Antibody Fv variants against LSm6

The target is the eukaryotic U6 snRNA-associated Sm-like protein LSm6. Its site is a surface of beta strands and short loops that mixes hydrophobic and charged side chains.

Target sequence: MSKRTNPTDFLKNIIGKPVLVKLNTGTDFRGILTMLDGFMNIALEHSEEYEGGVLKRKYGDAFIRGNNVLYLSAQKKV

Starting Fv: VH: QVQLVQSGAEVKKPGASVKVSCKAFGYIFTRYSIHWVRQAPGQGLEWVGWIDAKTGKTNYAQKFQGRVTMTRDTSISTAYMELSRLRSDDTAVYYCARFPEPFERRAIWGQGTMVTVSS VL: DIQMTQSPSSVSASVGDRVTIACRASESIESLLNWYQQRPGKAPQLLIYAADDLASGVPSRFSGSGSGTDFTLTINSLQPEDFATYYCQQSYSTPVTFGGGTKLEIK

Backbone model:
């Protein structure tokens, strides 16, 4: 019972939710997750790119290749 | 625990240069940009620019373009701001700061470095 | 460049009062506005992230609202420790810009 959540179930639970994506280049993306595959390829809608905490560009629908992703995090509500 | 610690106060003559240091503690330095903001006595906050700690990429406010140089040394988690051809109206407290970001919604400011430019 | 205009430039109020500080952007910044408190001789401290998101450790008497060009910081029961200067700051584009500040004096 202590091991109810596995990586696959976690990933399915964040589809359709706000996420943050840190790229290897240090750039942050924010958007609604619409697709995530086993290679960390990511599709976002309503996506935004941030640099140094400042908005840089809005992309709307965006696709991020998995090899550019440092990590993905569900957007935490404080 | 997480903090930015700046070098001490400086007194300079017009025409000289000053280099202020900003050492990061308690977080992975290369994951964030360092902003520099100054405040003249009795005045508001003025953004000088930023440096990406990982890449060294910089962005300077137009007012300082050509007079400011921002650098960093990742081996000691330290950012630097050098301002040249100082004038009396450069007298201010200079802050380094890590601004809040979508992933990290906390701001971290250094204690400030007073730079006084007087004849 | 996006200019940020704060009003009033200063306000004098009593403990327990409700104080409202305005910040206006010269063009839409959506909700990308931060509020800072600066006590005399100290570095600024973040109060509010992105218009209305209260920073960790900030008392609930502080609140923020607004979007687009017009933003408000409200203190709903002024305390003696709230004596400080308050700044808004946009994070919509470079160069980063701050409002001119509002000095709050406690009677």
């Amino acid at each position: 019972m202590s091991k109810r959540t596995n990586p696959t179930d976690f990933l399915k639970n964040i589809i359709g939710k706000p996420v943050l994506v840190k790229l290897n280049t240090g750039t942050d993306f924010r958007g609604i997750l619409t697709m995530l595959d086993g290679f960390m390829n990511i599709a976002l809608e309503h996506s935004e790119e941030y640099e140094g905490g400042v908005l840089k560009r809005k992309y709307g629908d965006a696709f991020i290749r998995g090899n550019n992703v440092l990590y993905l995090s569900a957007q935490k509500k404080v | 625990q997480v903090q930015l610690v700046q070098s001490g106060a400086e007194v300079k003559k017009p025409g000289a240069s000053v280099k202020v240091s900003c050492k990061a503690f308690g977080y992975i330095f290369t994951r964030y940009s360092i902003h520099w903001v100054r405040q003249a006595p009795g005045q508001g906050l003025e953004w000088v620019g930023w440096i990406d700690a990982k890449t060294g990429k910089t962005n300077y406010a137009q007012k300082f373009q050509g007079r400011v140089t921002m650098t960093r040394d990742t081996s000691i988690s330290t950012a630097y701001m050098e301002l040249s051809r100082l004038r009396s109206d450069d007298t201010a407290v200079y802050y380094c700061a890590r601004f809040p970001e979508p992933f990290e919604r906390r701001a971290i400011w250094g204690q400030g470095t007073m730079v006084t430019v007087s004849s | 460049d996006i200019q940020m205009t704060q009003s009033p430039s200063s306000v004098s109020a009593s403990v327990g009062d409700r104080v409202t500080i305005a910040c206006r952007a010269s063009e839409s910044i959506e909700s990308l506005l931060n509020w800072y408190q600066q006590r005399p001789g100290k570095a600024p401290q973040l109060l509010i992230y992105a218009a209305d998101d209260l920073a960790s450790g900030v008392p609930s008497r502080f609140s923020g609202s607004g979007s687009g060009t017009d933003f408000t910081l409200t203190i709903n029961s002024l305390q003696p420790e709230d004596f400080a200067t308050y700044y808004c700051q946009q994070s919509y584009s470079t160069p980063v810009t701050f409002g001119g500040g509002t000095k709050l004096e406690i009677k």

Binder residues carry H: for the heavy chain or L: for the light chain, and residues without a prefix belong to the target. Numbering is sequential along each chain and follows no antibody scheme. Every structure and outcome here is computed, and none has been confirmed by experiment.

The starting Fv is the initial running best, and the first candidate is H:P102W in CDR-H3, where the proline rests against L20 and Y50. What this variant does to predicted binding, relative to the running best, is reduce it sharply. The complex cannot be modelled with confidence, so the new contacts are unknown. Tryptophan may be too bulky for the space. The proline stays.

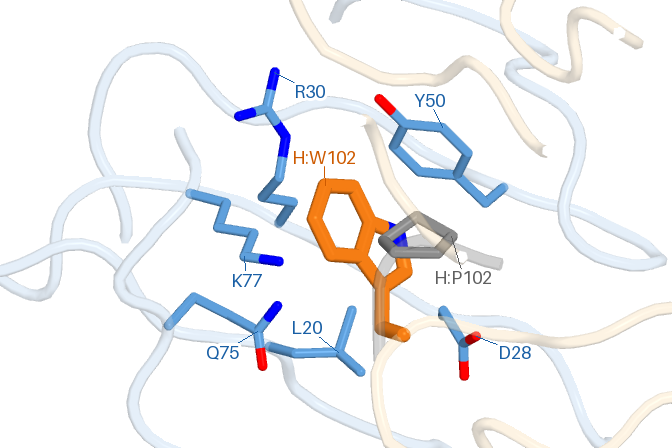
H:P102W, with the old side chain in gray, the new one in orange and target residues including L20, D28, R30 and Y50 in blue. These views use one predicted model apiece and draw its polar contacts as dashes; the text follows the consensus of the predictions, so the two can differ.

H:S33Y changes a CDR-H1 serine that only grazes G52. Its effect on predicted binding, judged against the running best, is an improvement. The tyrosine lies against G26, E51 and G52 and hydrogen-bonds to E51, while H:R31 gains a backbone hydrogen bond to K22. The ring probably fills space beside the glycines that serine leaves empty. The mutation is carried forward.

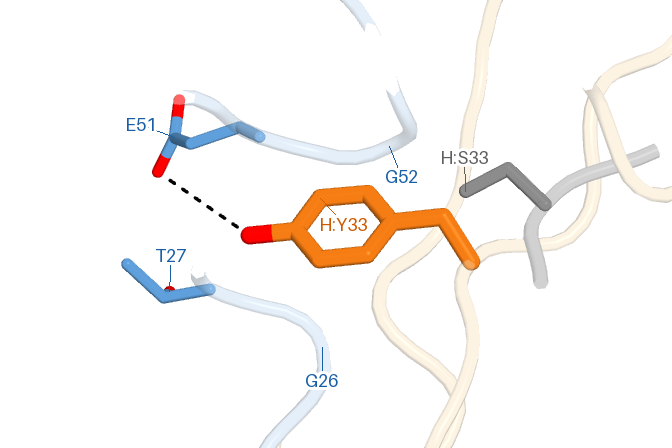
H:S33Y with target residues G26, T27, E51 and G52.

H:H35N replaces a CDR-H1 histidine that hydrogen-bonds to the backbone of G52. The modelled binding outcome, with the running best as the point of comparison, is a large loss. No reliable placement emerges. Asparagine can also donate a hydrogen bond, but it may be too short to make this one. The histidine stays.

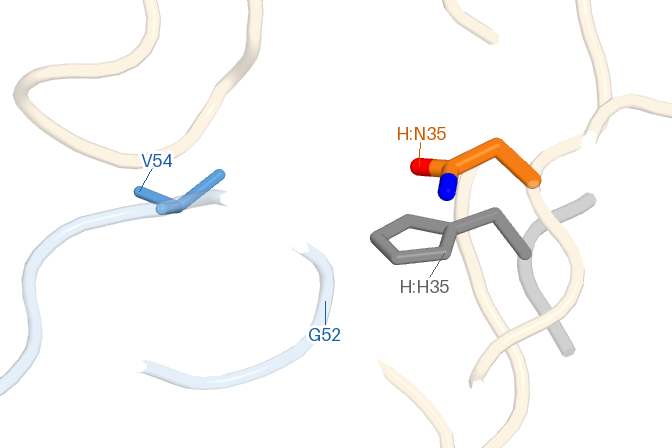
H:H35N with target residues G52 and V54.

L:E30H alters a CDR-L1 glutamate that forms a salt bridge with K58 and sits near the like charge of E48. Set against the running best, the variant is predicted to be far inferior in binding. Its position on the target is uncertain, but losing the salt bridge plausibly costs more than easing the repulsion returns. The mutation is dropped.

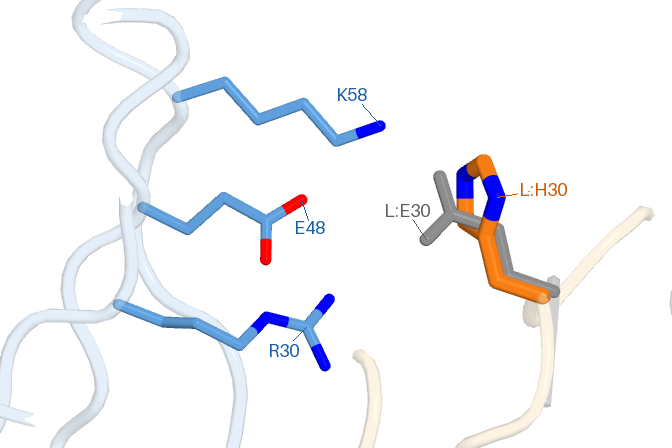
L:E30H laid onto the earlier design's pose, with target residues R30, E48 and K58.

H:K54I changes a CDR-H2 lysine that leans on T25. What it does to computed binding is weaken it greatly compared with the running best. There is no trustworthy pose to inspect. A stiff, branched hydrophobic side chain may suit this polar loop less well than the flexible lysine, which is retained.

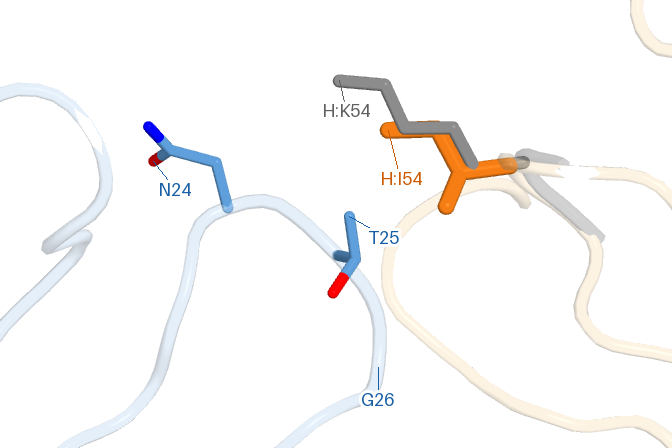
H:K54I laid onto the earlier design's pose, with target residues N24, T25 and G26.

L:V96I enlarges a CDR-L3 valine in marginal contact with V54. The expected effect on binding, judged against the running best, is a large reduction. The modelled complex is unreliable, so contacts cannot explain why so small an addition matters, though room may be tight. The valine stays.

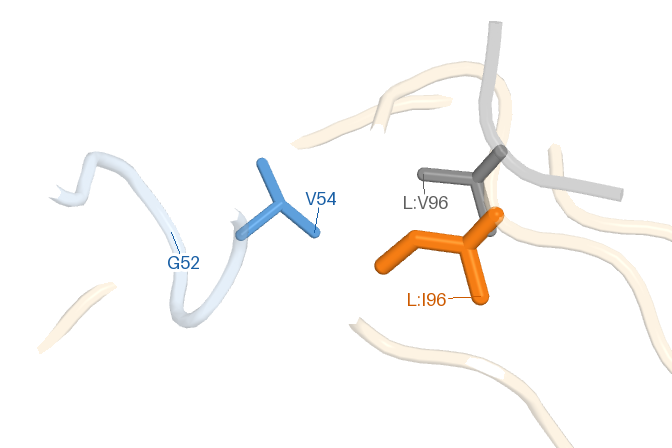
L:V96I with target residues G52 and V54.

L:S93L replaces a CDR-L3 serine that brushes V54 and L55. Compared with the running best, the predicted binding outcome is a loss. Leucine makes the same faint contacts, so it appears to add hydrophobic surface without burying it, but the contacts give no clear cause. The serine is kept.

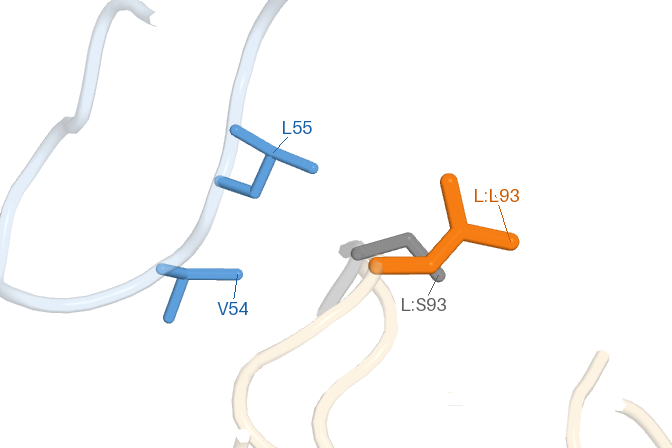
L:S93L with target residues V54 and L55.

H:P102L returns to the CDR-H3 proline, which in the running best lies against L20. The variant is set against that design, and its computed binding is superior. Leucine touches L20, D28, R30 and Y50. Elsewhere, H:K54 gains a hydrogen bond to the N24 backbone and H:E101 settles against G52 and G53, while H:R31 loses its contacts with K22 and L70 and H:Y33 its hydrogen bond to E51. Leucine seems to cover more of the strand surface than proline without the bulk of tryptophan. This candidate becomes the running best.

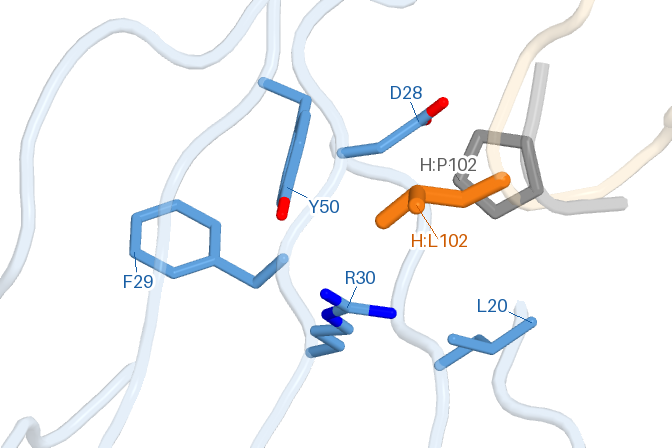
H:P102L with target residues L20, D28, F29, R30 and Y50.

H:D52N neutralizes a CDR-H2 aspartate that just reaches T25. What this does to predicted binding, relative to the running best, is improve it. Asparagine hydrogen-bonds to the T25 backbone, likely because its amide can donate a hydrogen bond where a carboxylate cannot. H:R31 regains K22 and L70, H:K54 trades its bond to N24 for contact with T25, and H:E101 loses its packing against G53. The mutation is carried forward.

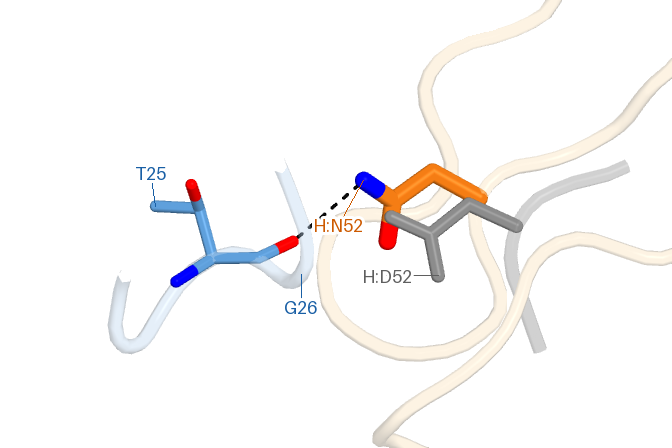
H:D52N with target residues T25 and G26.

H:P100R replaces a CDR-H3 proline that skims G52 and G53. The effect on modelled binding, judged against the running best, is an improvement. Arginine only grazes G53, so its own contacts do not explain the result. H:L102, however, gains a backbone hydrogen bond to D28, which suggests that removing the proline lets the loop adjust. The mutation joins the running best.

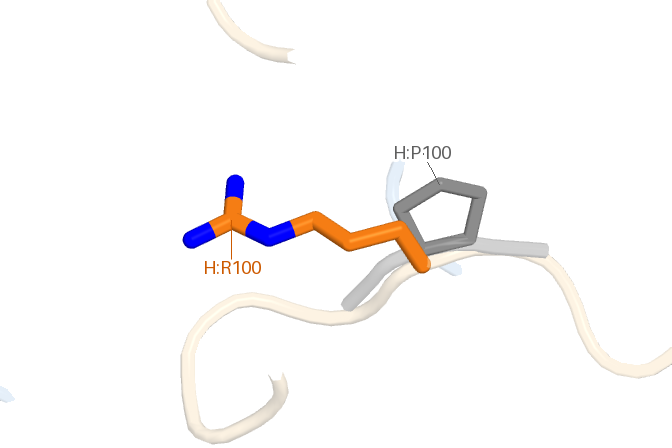
H:P100R, with no target residue close enough to be drawn.

H:W50K changes a CDR-H2 tryptophan that lies against E51. The predicted binding outcome, with the running best as the reference, is a large loss. Lysine forms a salt bridge with E51, and H:Y33 gains a hydrogen bond to it, but H:K57 loses its own bridge to that glutamate. The H:R31 bond to K22 and the H:K54 contact with T25 also go. The candidate apparently gives up aromatic packing merely to exchange one salt bridge for another. The tryptophan stays.

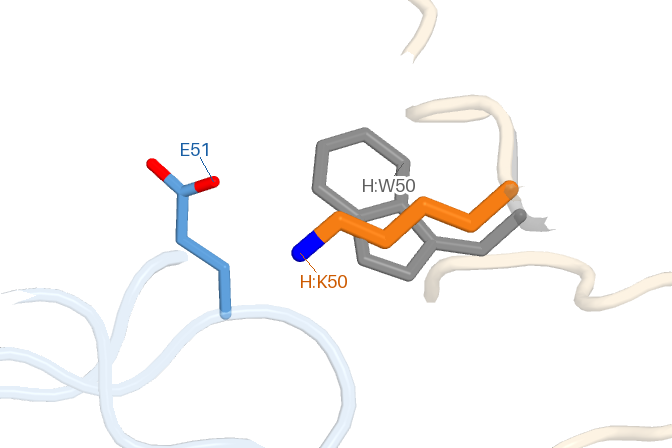
H:W50K with target residue E51.

H:Y33F removes the hydroxyl from the CDR-H1 tyrosine, which now hydrogen-bonds to T27 and covers E51 and G52. Set against the running best, the variant is about equal in predicted binding. Phenylalanine keeps the packing without the hydrogen bond, suggesting that the ring supplies most of the advantage over serine. The tyrosine is retained.

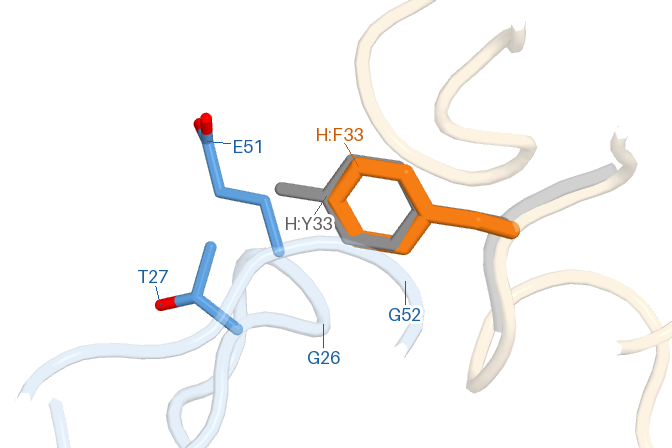
H:Y33F with target residues G26, T27, E51 and G52.

L:L32I reshapes a CDR-L1 leucine that sits against Y50 and L55. What it does to computed binding, relative to the running best, is essentially nothing. Isoleucine meets the same residues, and L:S91 gains contact with V54. Either aliphatic shape seems to fit this hydrophobic patch. The leucine stays.

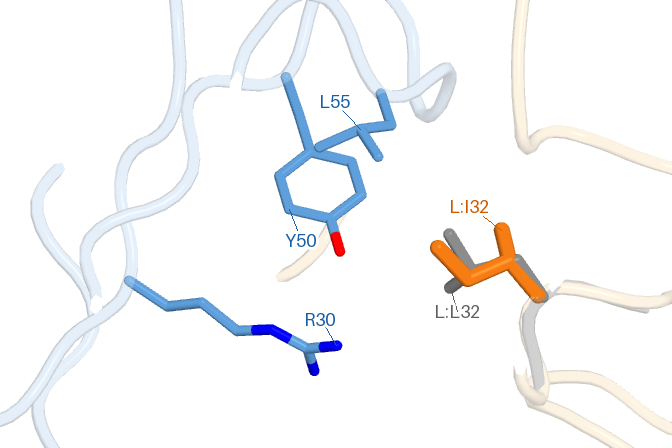
L:L32I with target residues R30, Y50 and L55.

L:E30D shortens the CDR-L1 glutamate that pairs with K58 near E48. The effect on predicted binding, judged against the running best, is neutral. Aspartate keeps the salt bridge and remains close to E48. Taken with the histidine candidate, this suggests that charge matters more here than length. The glutamate is kept.

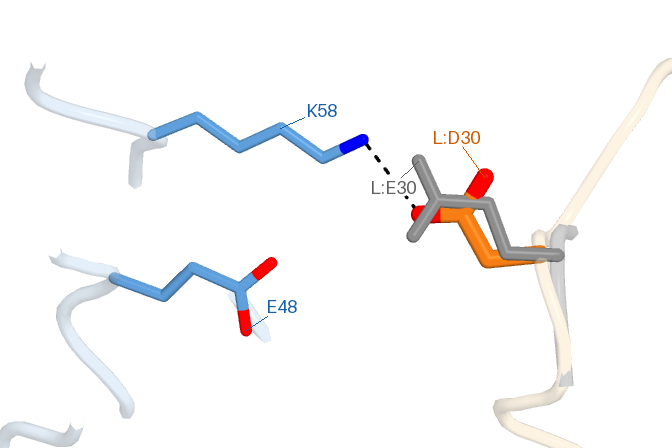
L:E30D with target residues E48 and K58.

L:Y92W enlarges a CDR-L3 aromatic residue that rests on L55. The modelled binding outcome, compared with the running best, is a wash. Tryptophan holds L55 and also reaches K58, but that extra contact apparently adds little. The tyrosine stays.

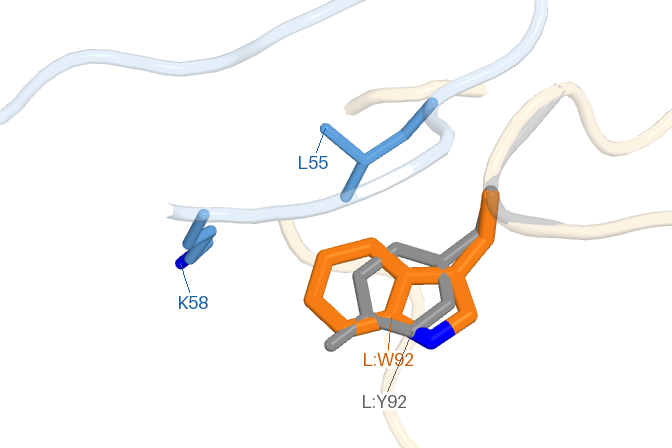
L:Y92W with target residues L55 and K58.

The best design overall carries H:S33Y/H:D52N/H:P100R/H:P102L. It is predicted to bind far better than the start, and its interface is modelled with confidence.

Final Fv: VH: QVQLVQSGAEVKKPGASVKVSCKAFGYIFTRYYIHWVRQAPGQGLEWVGWINAKTGKTNYAQKFQGRVTMTRDTSISTAYMELSRLRSDDTAVYYCARFRELFERRAIWGQGTMVTVSS VL: DIQMTQSPSSVSASVGDRVTIACRASESIESLLNWYQQRPGKAPQLLIYAADDLASGVPSRFSGSGSGTDFTLTINSLQPEDFATYYCQQSYSTPVTFGGGTKLEIK

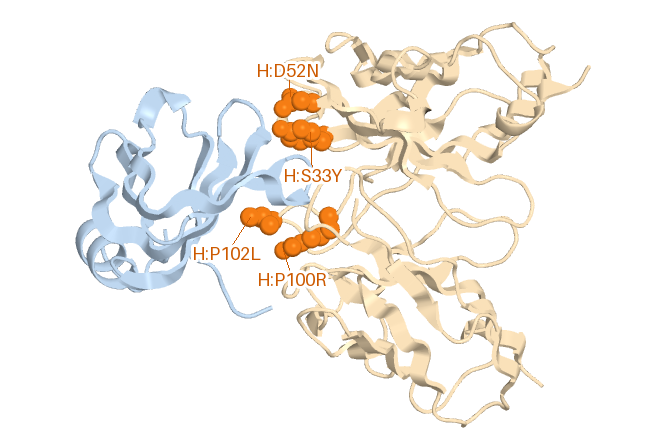
The whole final complex, with the target in pale blue, the binder in pale orange and the side chains that differ from the start as orange spheres.

Against this target, the predictions favor hydrophobic cover of the strands around L20. Leucine at H:102 provides it, alongside the unvaried H:F103, which spans L20, V21, K22, D28, Y71 and S73. Arginine is preferred to proline at H:100, perhaps for the freedom it gives the backbone. Around E51 and G52, the favored set is an aromatic ring at H:33, tryptophan at H:50 and histidine at H:35, with H:K57 supplying the salt bridge. At the T25 loop, it is a neutral hydrogen-bond donor at H:52 and lysine at H:54.

On the light chain, the predictions favor an acidic residue at L:30 facing K58, with an aliphatic residue at L:32 and an aromatic one at L:92 around L55, whose backbone pairs with that of L:S91. They disfavor tryptophan at H:102, larger hydrophobic residues at L:93 and L:96, isoleucine at H:54, asparagine at H:35, histidine at L:30, and trading the H:50 ring for another positive charge beside E51.